Reading a nanobody interface on a RelE/ParE family toxin, one substitution at a time

The target is a toxin of the RelE/ParE family, part of a type II toxin-antitoxin system from Planctomycetia; the stretch used here may be one domain of a longer protein. In nature, such toxins are typically held in check by a partner antitoxin.

Target sequence: MSRLTLARGVRGDLRGIWRYIGIENQNPDAADREIDRITAAFGVLAREPLLGQAREDLASGVRSFVVGSYIVLYALQEHGVRVVQVVHSARDIQATFRRP

The binder is a nanobody, a single antibody domain that reaches its target mainly through three loops, CDR1, CDR2 and CDR3. Residues in both chains are numbered sequentially from the first one shown.

Starting binder sequence: QVQLQESGGGLVQAGGSLRLSCAASGRTDDIRKMGWFRQAPGKEREFVAAIYSRGGITKYVDSVKGRFTISRDNSKNTVYLEMNSLKPEDTAVYYCGARTLLAGVVSPGDRAYYWGQGTQVTVSS

Here is the predicted structure of the unmutated complex.
Amino acid sequence: MSRLTLARGVRGDLRGIWRYIGIENQNPDAADREIDRITAAFGVLAREPLLGQAREDLASGVRSFVVGSYIVLYALQEHGVRVVQVVHSARDIQATFRRP
Amino acid sequence: QVQLQESGGGLVQAGGSLRLSCAASGRTDDIRKMGWFRQAPGKEREFVAAIYSRGGITKYVDSVKGRFTISRDNSKNTVYLEMNSLKPEDTAVYYCGARTLLAGVVSPGDRAYYWGQGTQVTVSS
């Protein structure tokens, strides 16, 4: 059985994304859809951990996976993945990456 | 692991008013929105109203606009449905629902939605 865990800041990342789309852009339905797409991808990655791109430039064992305008940063676990961060693809990932 | 408890249902004459309450407990900081659904005998459960946890955004089904108002008490994790100008067709079991941020992501037992037990609203003509 594959495992999925979330690093401490990930829930905050998701709430911030929802706030940006739903409140600041006044589109709560789009915000709901985007969060659902992102969190569905967590499940996909837990089942197929190697789908993302290796990002050893960020940290050992880190991988990235694109979901629409967002990037899921995650690390491999014994039986699945640990999601480390979710960032907008336009952000400077090197500057915003939270080192594990 | 959210628990929802409805209250405030009852019998009322057409044209009357009722106020439903839904108290949330457990992991409430994961709640993205809360709302009310209703199910009349022999019918599918239908959406009534929702309120998002952030920004106070509300949504209503057309048949209740202008008559029902959803609101929340941020300090009590409680959502209210003020129902005015009630009609016999509003008769149903009203369920409180909560949509979570992490829809089953962390464990197989987590749910996208949690539901209360329901409270009966009966509007007599």

The site lies mostly on the target's helices, with a small contribution from its strands. It is a patchwork. The target's R11, R15 and R19 bring positive charge, its D29, D32 and D36 bring negative charge, and W18, I35, L4 and L6 offer nonpolar surface. A binder here has to match charges and also cover greasy patches. Each structure and each outcome below is computed, by comparing how a structure prediction model rates the interface before and after a change; nothing has been measured.

Start in CDR3, where the binder's L102 packs against the target's L6 and R11. Is binding to the target preserved in the L102D variant? No, it's predicted to be reduced, and the parent sequence stays as it was. The model no longer settles on a reliable placement for D102, so there are no new contacts to read. A likely reason is that a small, charged side chain is a poor replacement for leucine beside the nonpolar L6.

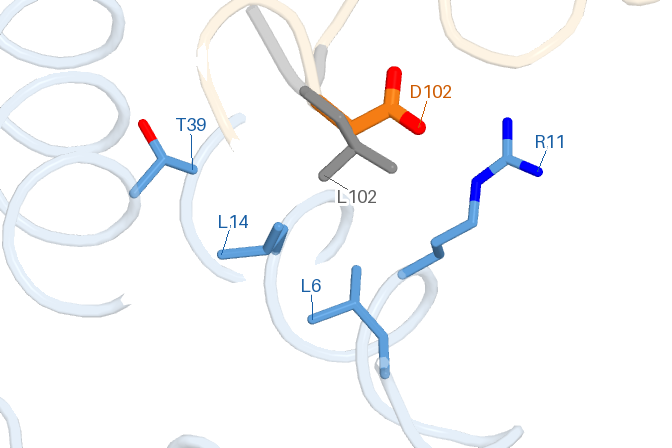
Close-up of L102D, with the old side chain in gray, the new one in orange and the target's L6, R11, L14 and T39 in blue. These views use one predicted model apiece and draw its polar contacts as dashes; a bond that most other predictions lack is treated as absent in the text.

Now keep the position and reverse the charge. True or false: compared with the parent sequence, L102R, which also gives up leucine's packing on the target's L6 and R11, changes binding very little. False; binding is predicted to deteriorate, and L102 is retained. Again the modelled placement is too uncertain to interpret. Arginine is long enough to reach, but it is charged where leucine was nonpolar, which probably costs the contact with L6.

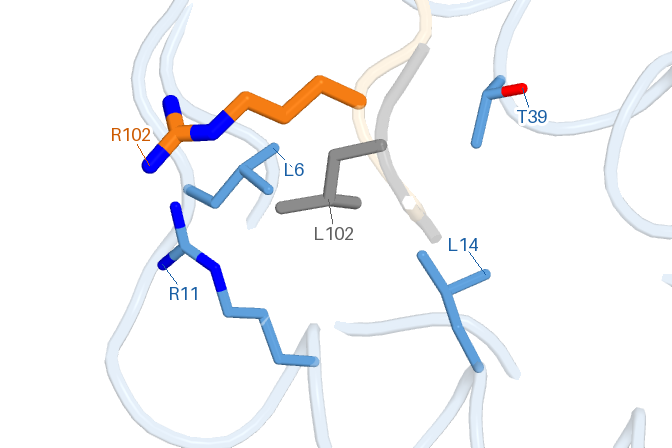
Close-up of L102R beside the target's L6, R11, L14 and T39.

Move to CDR1, where the binder's D30 forms salt bridges with the target's R11 and R15. If D30N were made, would binding to the target suffer? Yes, the prediction is that it would, so D30 remains. No dependable position emerges for N30. Asparagine is close to aspartate in size but has no charge, so the lost attraction to two arginines is the probable cause.

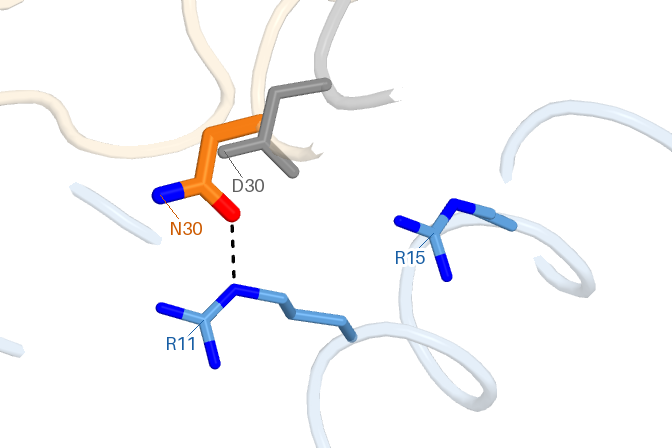
Close-up of D30N beside the target's R11 and R15.

In CDR2, the binder's R54 sits near the target's R15 and R19, all three positively charged. Tighter or looser binding after R54L? Neither, really: the prediction is about the same, and the parent sequence is not replaced. L54 packs on the target's W18, R19, G22 and I23, and the binder's R32 gains an H-bond to the backbone of the target's D32. Elsewhere, the binder's Y52 loses its packing and H-bond to that same D32, and L101 lets go of the target's R11. The gains and losses may roughly cancel.

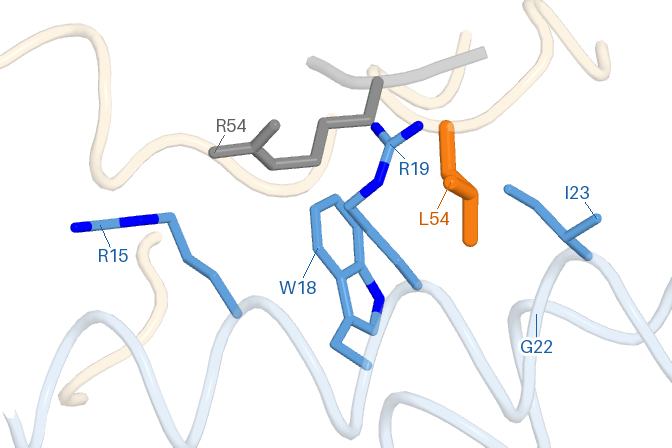
Close-up of R54L beside the target's R15, W18, R19, G22 and I23.

Also in CDR2, the binder's Y52 packs on the target's W18, P28 and D32 and makes an H-bond to D32. What does Y52S do to binding? It is predicted to weaken it, and Y52 is kept. The model offers no firm placement for S52. Serine can still form H-bonds, but it is far smaller and has no aromatic ring, so the loss of packing surface is a reasonable explanation.

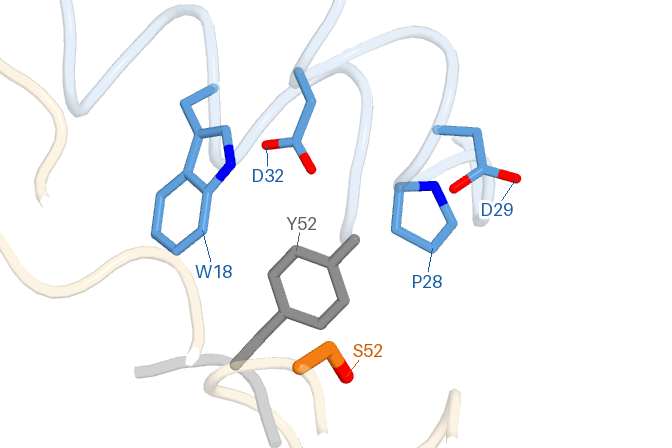
Close-up of Y52S beside the target's W18, P28, D29 and D32.

The binder's R27, at the start of CDR1, lies close to the target's R11, a pairing of like charges. What would you expect if R27P were applied to the binder and then tested against the target? Expect weaker binding, according to the prediction; the parent sequence still carries R27. The position of P27 is not predicted with confidence. The contacts don't explain this, since a repulsive neighbor has been removed. Proline's rigidity may disturb the loop, but that is only a possibility.

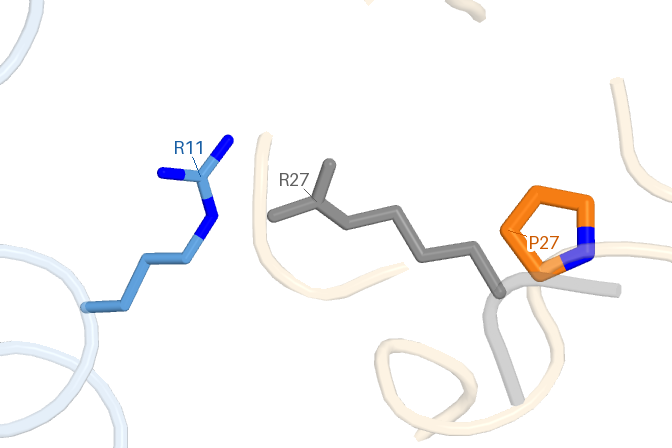
Close-up of R27P beside the target's R11.

At the far side of CDR2, the binder's I57 packs on the target's P28. Is binding to the target preserved in the I57T variant? No, it's predicted to be reduced, and I57 stays. Where T57 would rest is left unclear by the model. Threonine is smaller and more polar than isoleucine, so it probably makes a weaker partner for a nonpolar proline.

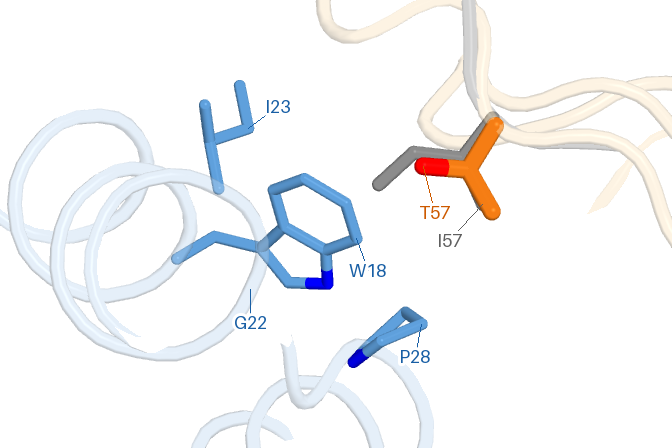
Close-up of I57T, with the variant laid onto the earlier design's pose, beside the target's W18, G22, I23 and P28.

Return to the binder's D30 and its salt bridges with the target's R11 and R15. True or false: compared with the parent sequence, D30Q changes binding to the target very little. False; the predicted binding deteriorates, and D30 is retained. Q30 has no well-defined modelled position. Glutamine is longer than asparagine but equally uncharged, so extra reach apparently does not make up for the missing negative charge.

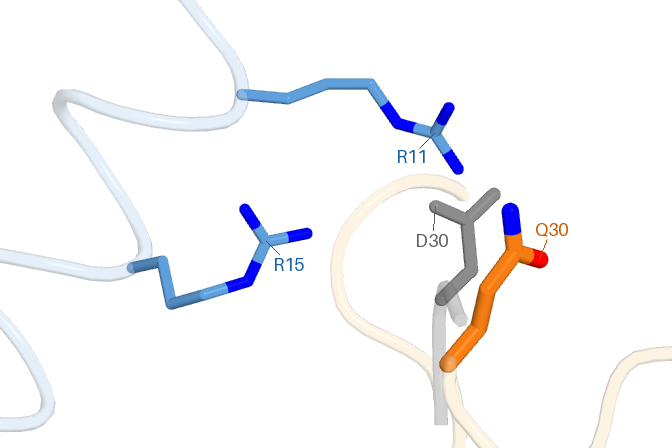
Close-up of D30Q beside the target's R11 and R15.

The same position can also be stripped of its side chain. If D30G were made, giving up the salt bridges to the target's R11 and R15, would binding suffer? Yes, it is expected to, and the parent sequence is unchanged. The model gives no clear picture of the contacts around G30. Glycine has neither charge nor side chain, so nothing is left to pair with the two arginines.

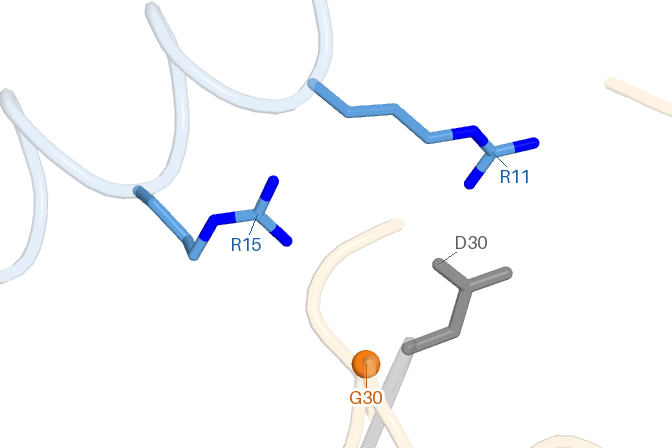
Close-up of D30G beside the target's R11 and R15.

The binder's R32, also in CDR1, does two jobs: it packs on the target's W18, D32 and I35, and it forms salt bridges with D32 and D36. Tighter or looser binding after R32A? Looser, by prediction, so R32 is kept. A32 cannot be placed with any certainty. Alanine is small and uncharged, so both the packing and the charge pairing are likely to be lost.

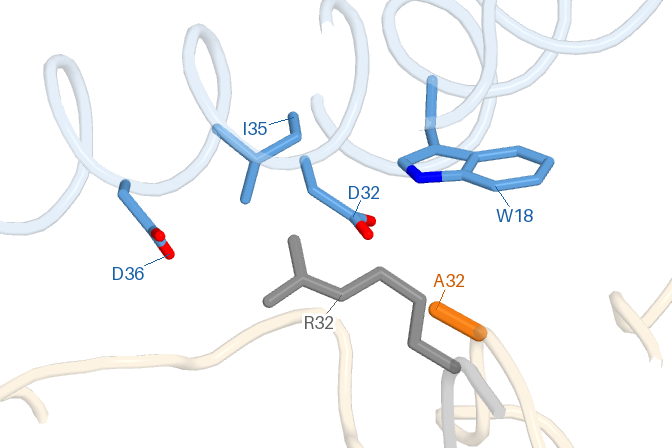
Close-up of R32A beside the target's W18, D32, I35 and D36.

Back at position 30, the parent's aspartate still bridges to the target's R11 and R15. What does D30H do to binding? It is predicted to weaken it, and D30 holds its place. The modelled location of H30 can't be relied on. Histidine is neutral or positively charged, never negative, so it probably cannot replace aspartate's attraction to arginine.

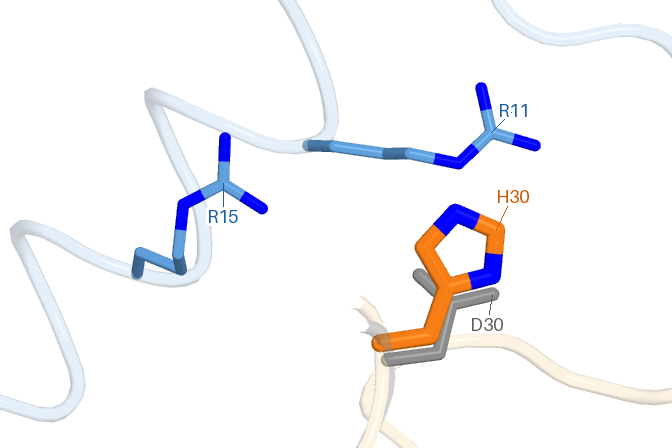
Close-up of D30H beside the target's R11 and R15.

In CDR3, the binder's L102 still covers the target's L6 and R11. What would you expect if L102G were applied to the binder and then tested against the target? Expect weaker binding, the prediction says, and L102 remains. No trustworthy contacts can be read for G102. This time no charge is introduced; the nonpolar side chain is simply gone, and that loss is the likely reason.

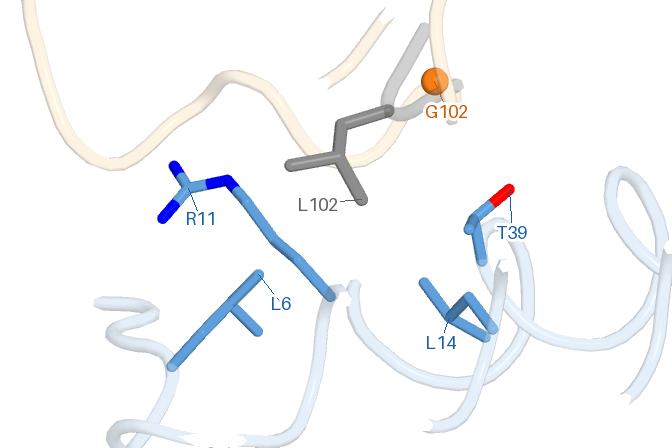
Close-up of L102G beside the target's L6, R11, L14 and T39.

Near the start of CDR3, the binder's R99 forms a salt bridge with the target's D36. Is binding to the target preserved in the R99Y variant? No, it's predicted to be reduced, and the parent sequence keeps R99. The model is unsure where Y99 goes. Tyrosine is large and can form H-bonds, but it lacks the positive charge that pairs with D36, which plausibly accounts for the drop.

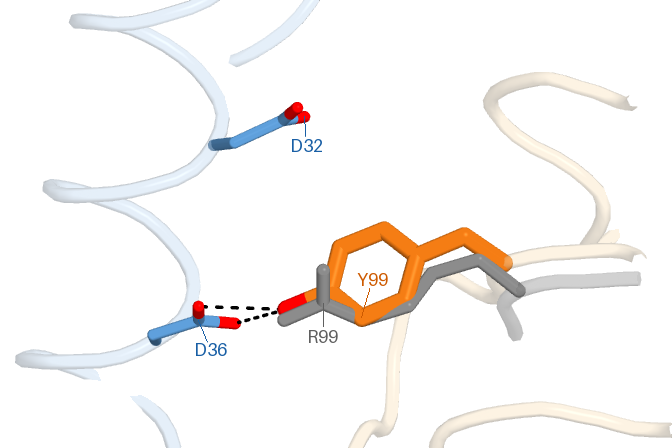
Close-up of R99Y beside the target's D32 and D36.

Tyrosine can also be tried at R32, which packs on the target's W18, D32 and I35 and bridges to D32 and D36. True or false: compared with the parent sequence, R32Y changes binding to the target very little. False; binding is predicted to deteriorate, and R32 stays. Y32 is not given a settled position. Tyrosine brings bulk but no positive charge, so bulk alone seems not to be enough beside two aspartates.

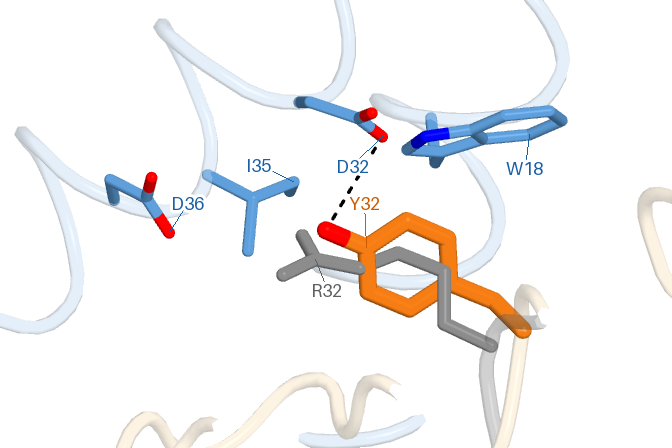
Close-up of R32Y beside the target's W18, D32, I35 and D36.

What about reversing the charge there? If R32D were made, replacing the arginine that packs on the target's W18, D32 and I35 and bridges to D32 and D36, would binding suffer? Yes, the model expects so, and R32 is retained. The new aspartate has no confidently predicted contacts. It would bring negative charge towards the target's own D32 and D36, so repulsion probably takes the place of attraction.

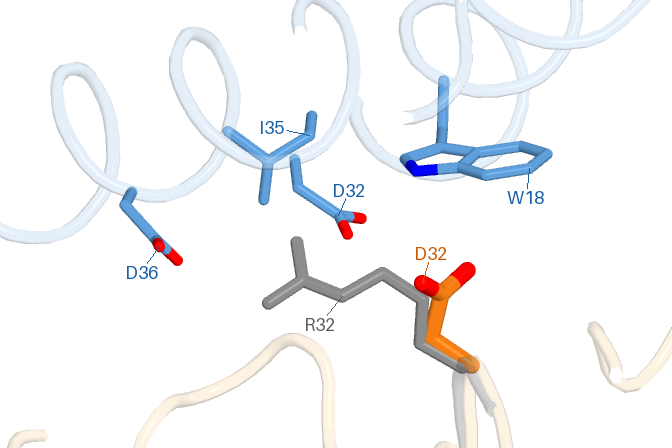
Close-up of R32D, with the variant laid onto the earlier design's pose, beside the target's W18, D32, I35 and D36.

The binder's R54 still sits near the like-charged R15 and R19 of the target. Tighter or looser binding after R54M? Tighter, and by a large predicted margin; M54 becomes part of the parent sequence. It packs on the target's R15, W18 and R19. Replacing a charge with a nonpolar side chain probably eases repulsion and suits W18, but R54L does that too with little net effect. The contacts don't fully explain the gap between them.

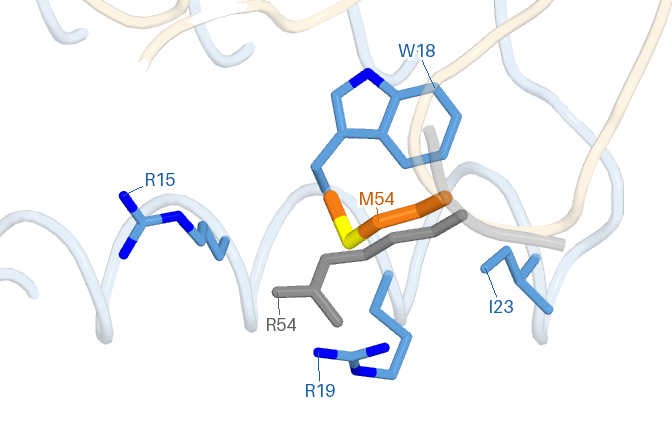
Close-up of R54M beside the target's R15, W18, R19 and I23.

With M54 in place, turn to the binder's L101 in CDR3, which packs on the target's R11, L14 and R15. What does L101I do to binding? It is predicted to weaken it, so L101 stays alongside M54. I101 packs on the target's L14 and I35 but no longer on either arginine, and the binder's D30 loses its salt bridge with R15. The two side chains are equally greasy and equal in size, so their different shape is the likelier cause.

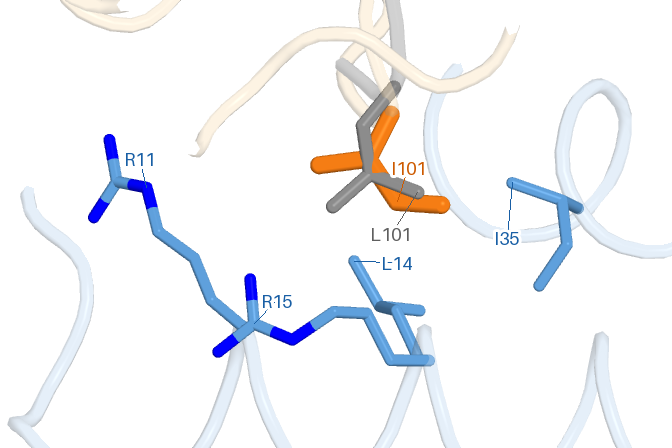
Close-up of L101I beside the target's R11, L14, R15 and I35.

Late in CDR3, the binder's R111 has no steady contact with the target. What would you expect if R111G were applied to the binder and then tested against the target? Expect stronger binding, by prediction; G111 joins M54 in the parent sequence. G111 touches nothing steadily either. Elsewhere, the binder's D30 now packs on the target's R11, and the backbone of G104 forms an H-bond to T39, while V106 loses its packing on L6. The effect must be indirect, and these contacts don't establish how it arises.

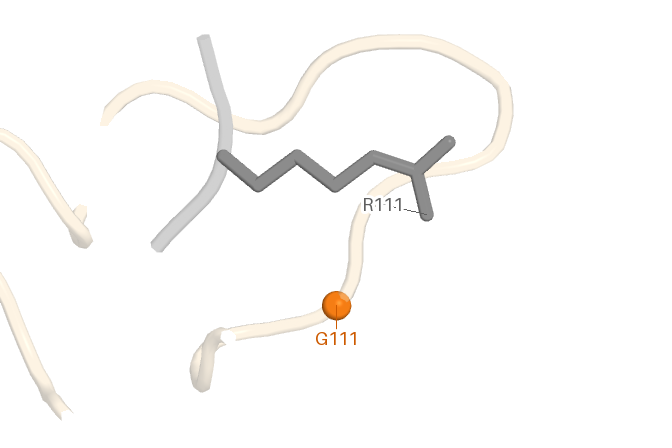
Close-up of R111G, with the old binder laid onto the new pose and no target residue close enough to be drawn.

Finally, Y52 can be revisited in this changed setting, where it still packs on the target's W18, P28 and D32 and H-bonds to D32. Is binding to the target preserved in the Y52S variant? No, it's predicted to be greatly reduced, and Y52 is kept. S52 makes no steady contact. M54 picks up the target's G22 and I23 but leaves R15, I57 loses W18, and L101 loses R11. Serine is probably too small to fill tyrosine's place.

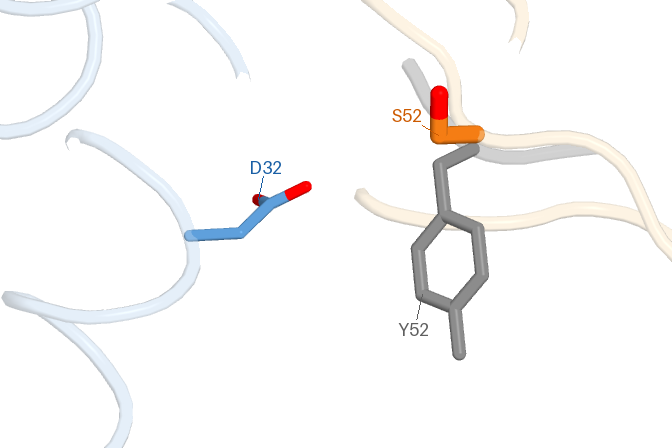
Close-up of Y52S, with the old binder laid onto the new pose, beside the target's D32.

The overall best design is therefore the starting nanobody with R54M + R111G, predicted to bind far better than the start.

Final binder sequence: QVQLQESGGGLVQAGGSLRLSCAASGRTDDIRKMGWFRQAPGKEREFVAAIYSMGGITKYVDSVKGRFTISRDNSKNTVYLEMNSLKPEDTAVYYCGARTLLAGVVSPGDGAYYWGQGTQVTVSS

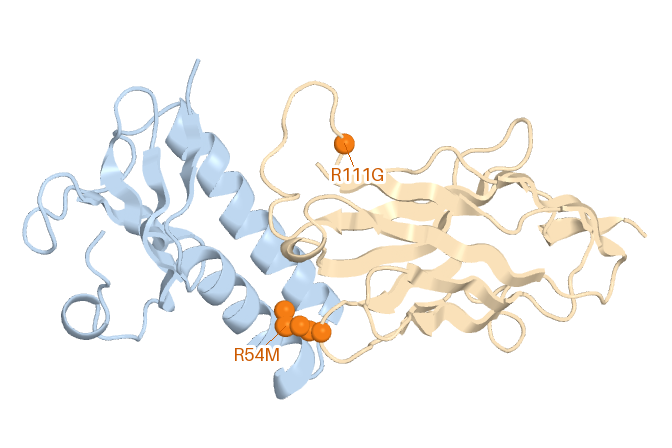
The whole final complex, with the target in pale blue, the binder in pale orange and the side chains that differ from the start as orange spheres.

What does this target want from a binder? The predictions favor charges that answer its own. At position 30, they favor a negative side chain facing the target's R11 and R15: asparagine, glutamine, glycine and histidine all fall short. At 32 and 99, they favor arginine facing the target's D32 and D36. Position 32 tolerates neither lost nor reversed charge in the variants tried.

Between the charges, the predictions favor nonpolar and aromatic cover. Y52 looks important in both settings tested, and serine is a poor substitute. L102 should stay nonpolar beside the target's L6, I57 suits P28 better than threonine does, and L101 is preferred over even the closely related isoleucine.

Position 54 favors methionine near the target's W18, R15 and R19. Leucine's neutral result warns that removing the positive charge is not, by itself, enough. Glycine at 111 helps without touching the target, for reasons that remain open. Proline at 27 is best avoided, though no other replacement was tried there. The binder's K33 and K59 are modelled in salt bridges with the target's D32 and D29, and V105 packs on its L4, T39 and F42; these look worth keeping, but no substitution tests them. Whether any of these designs really binds is still unknown.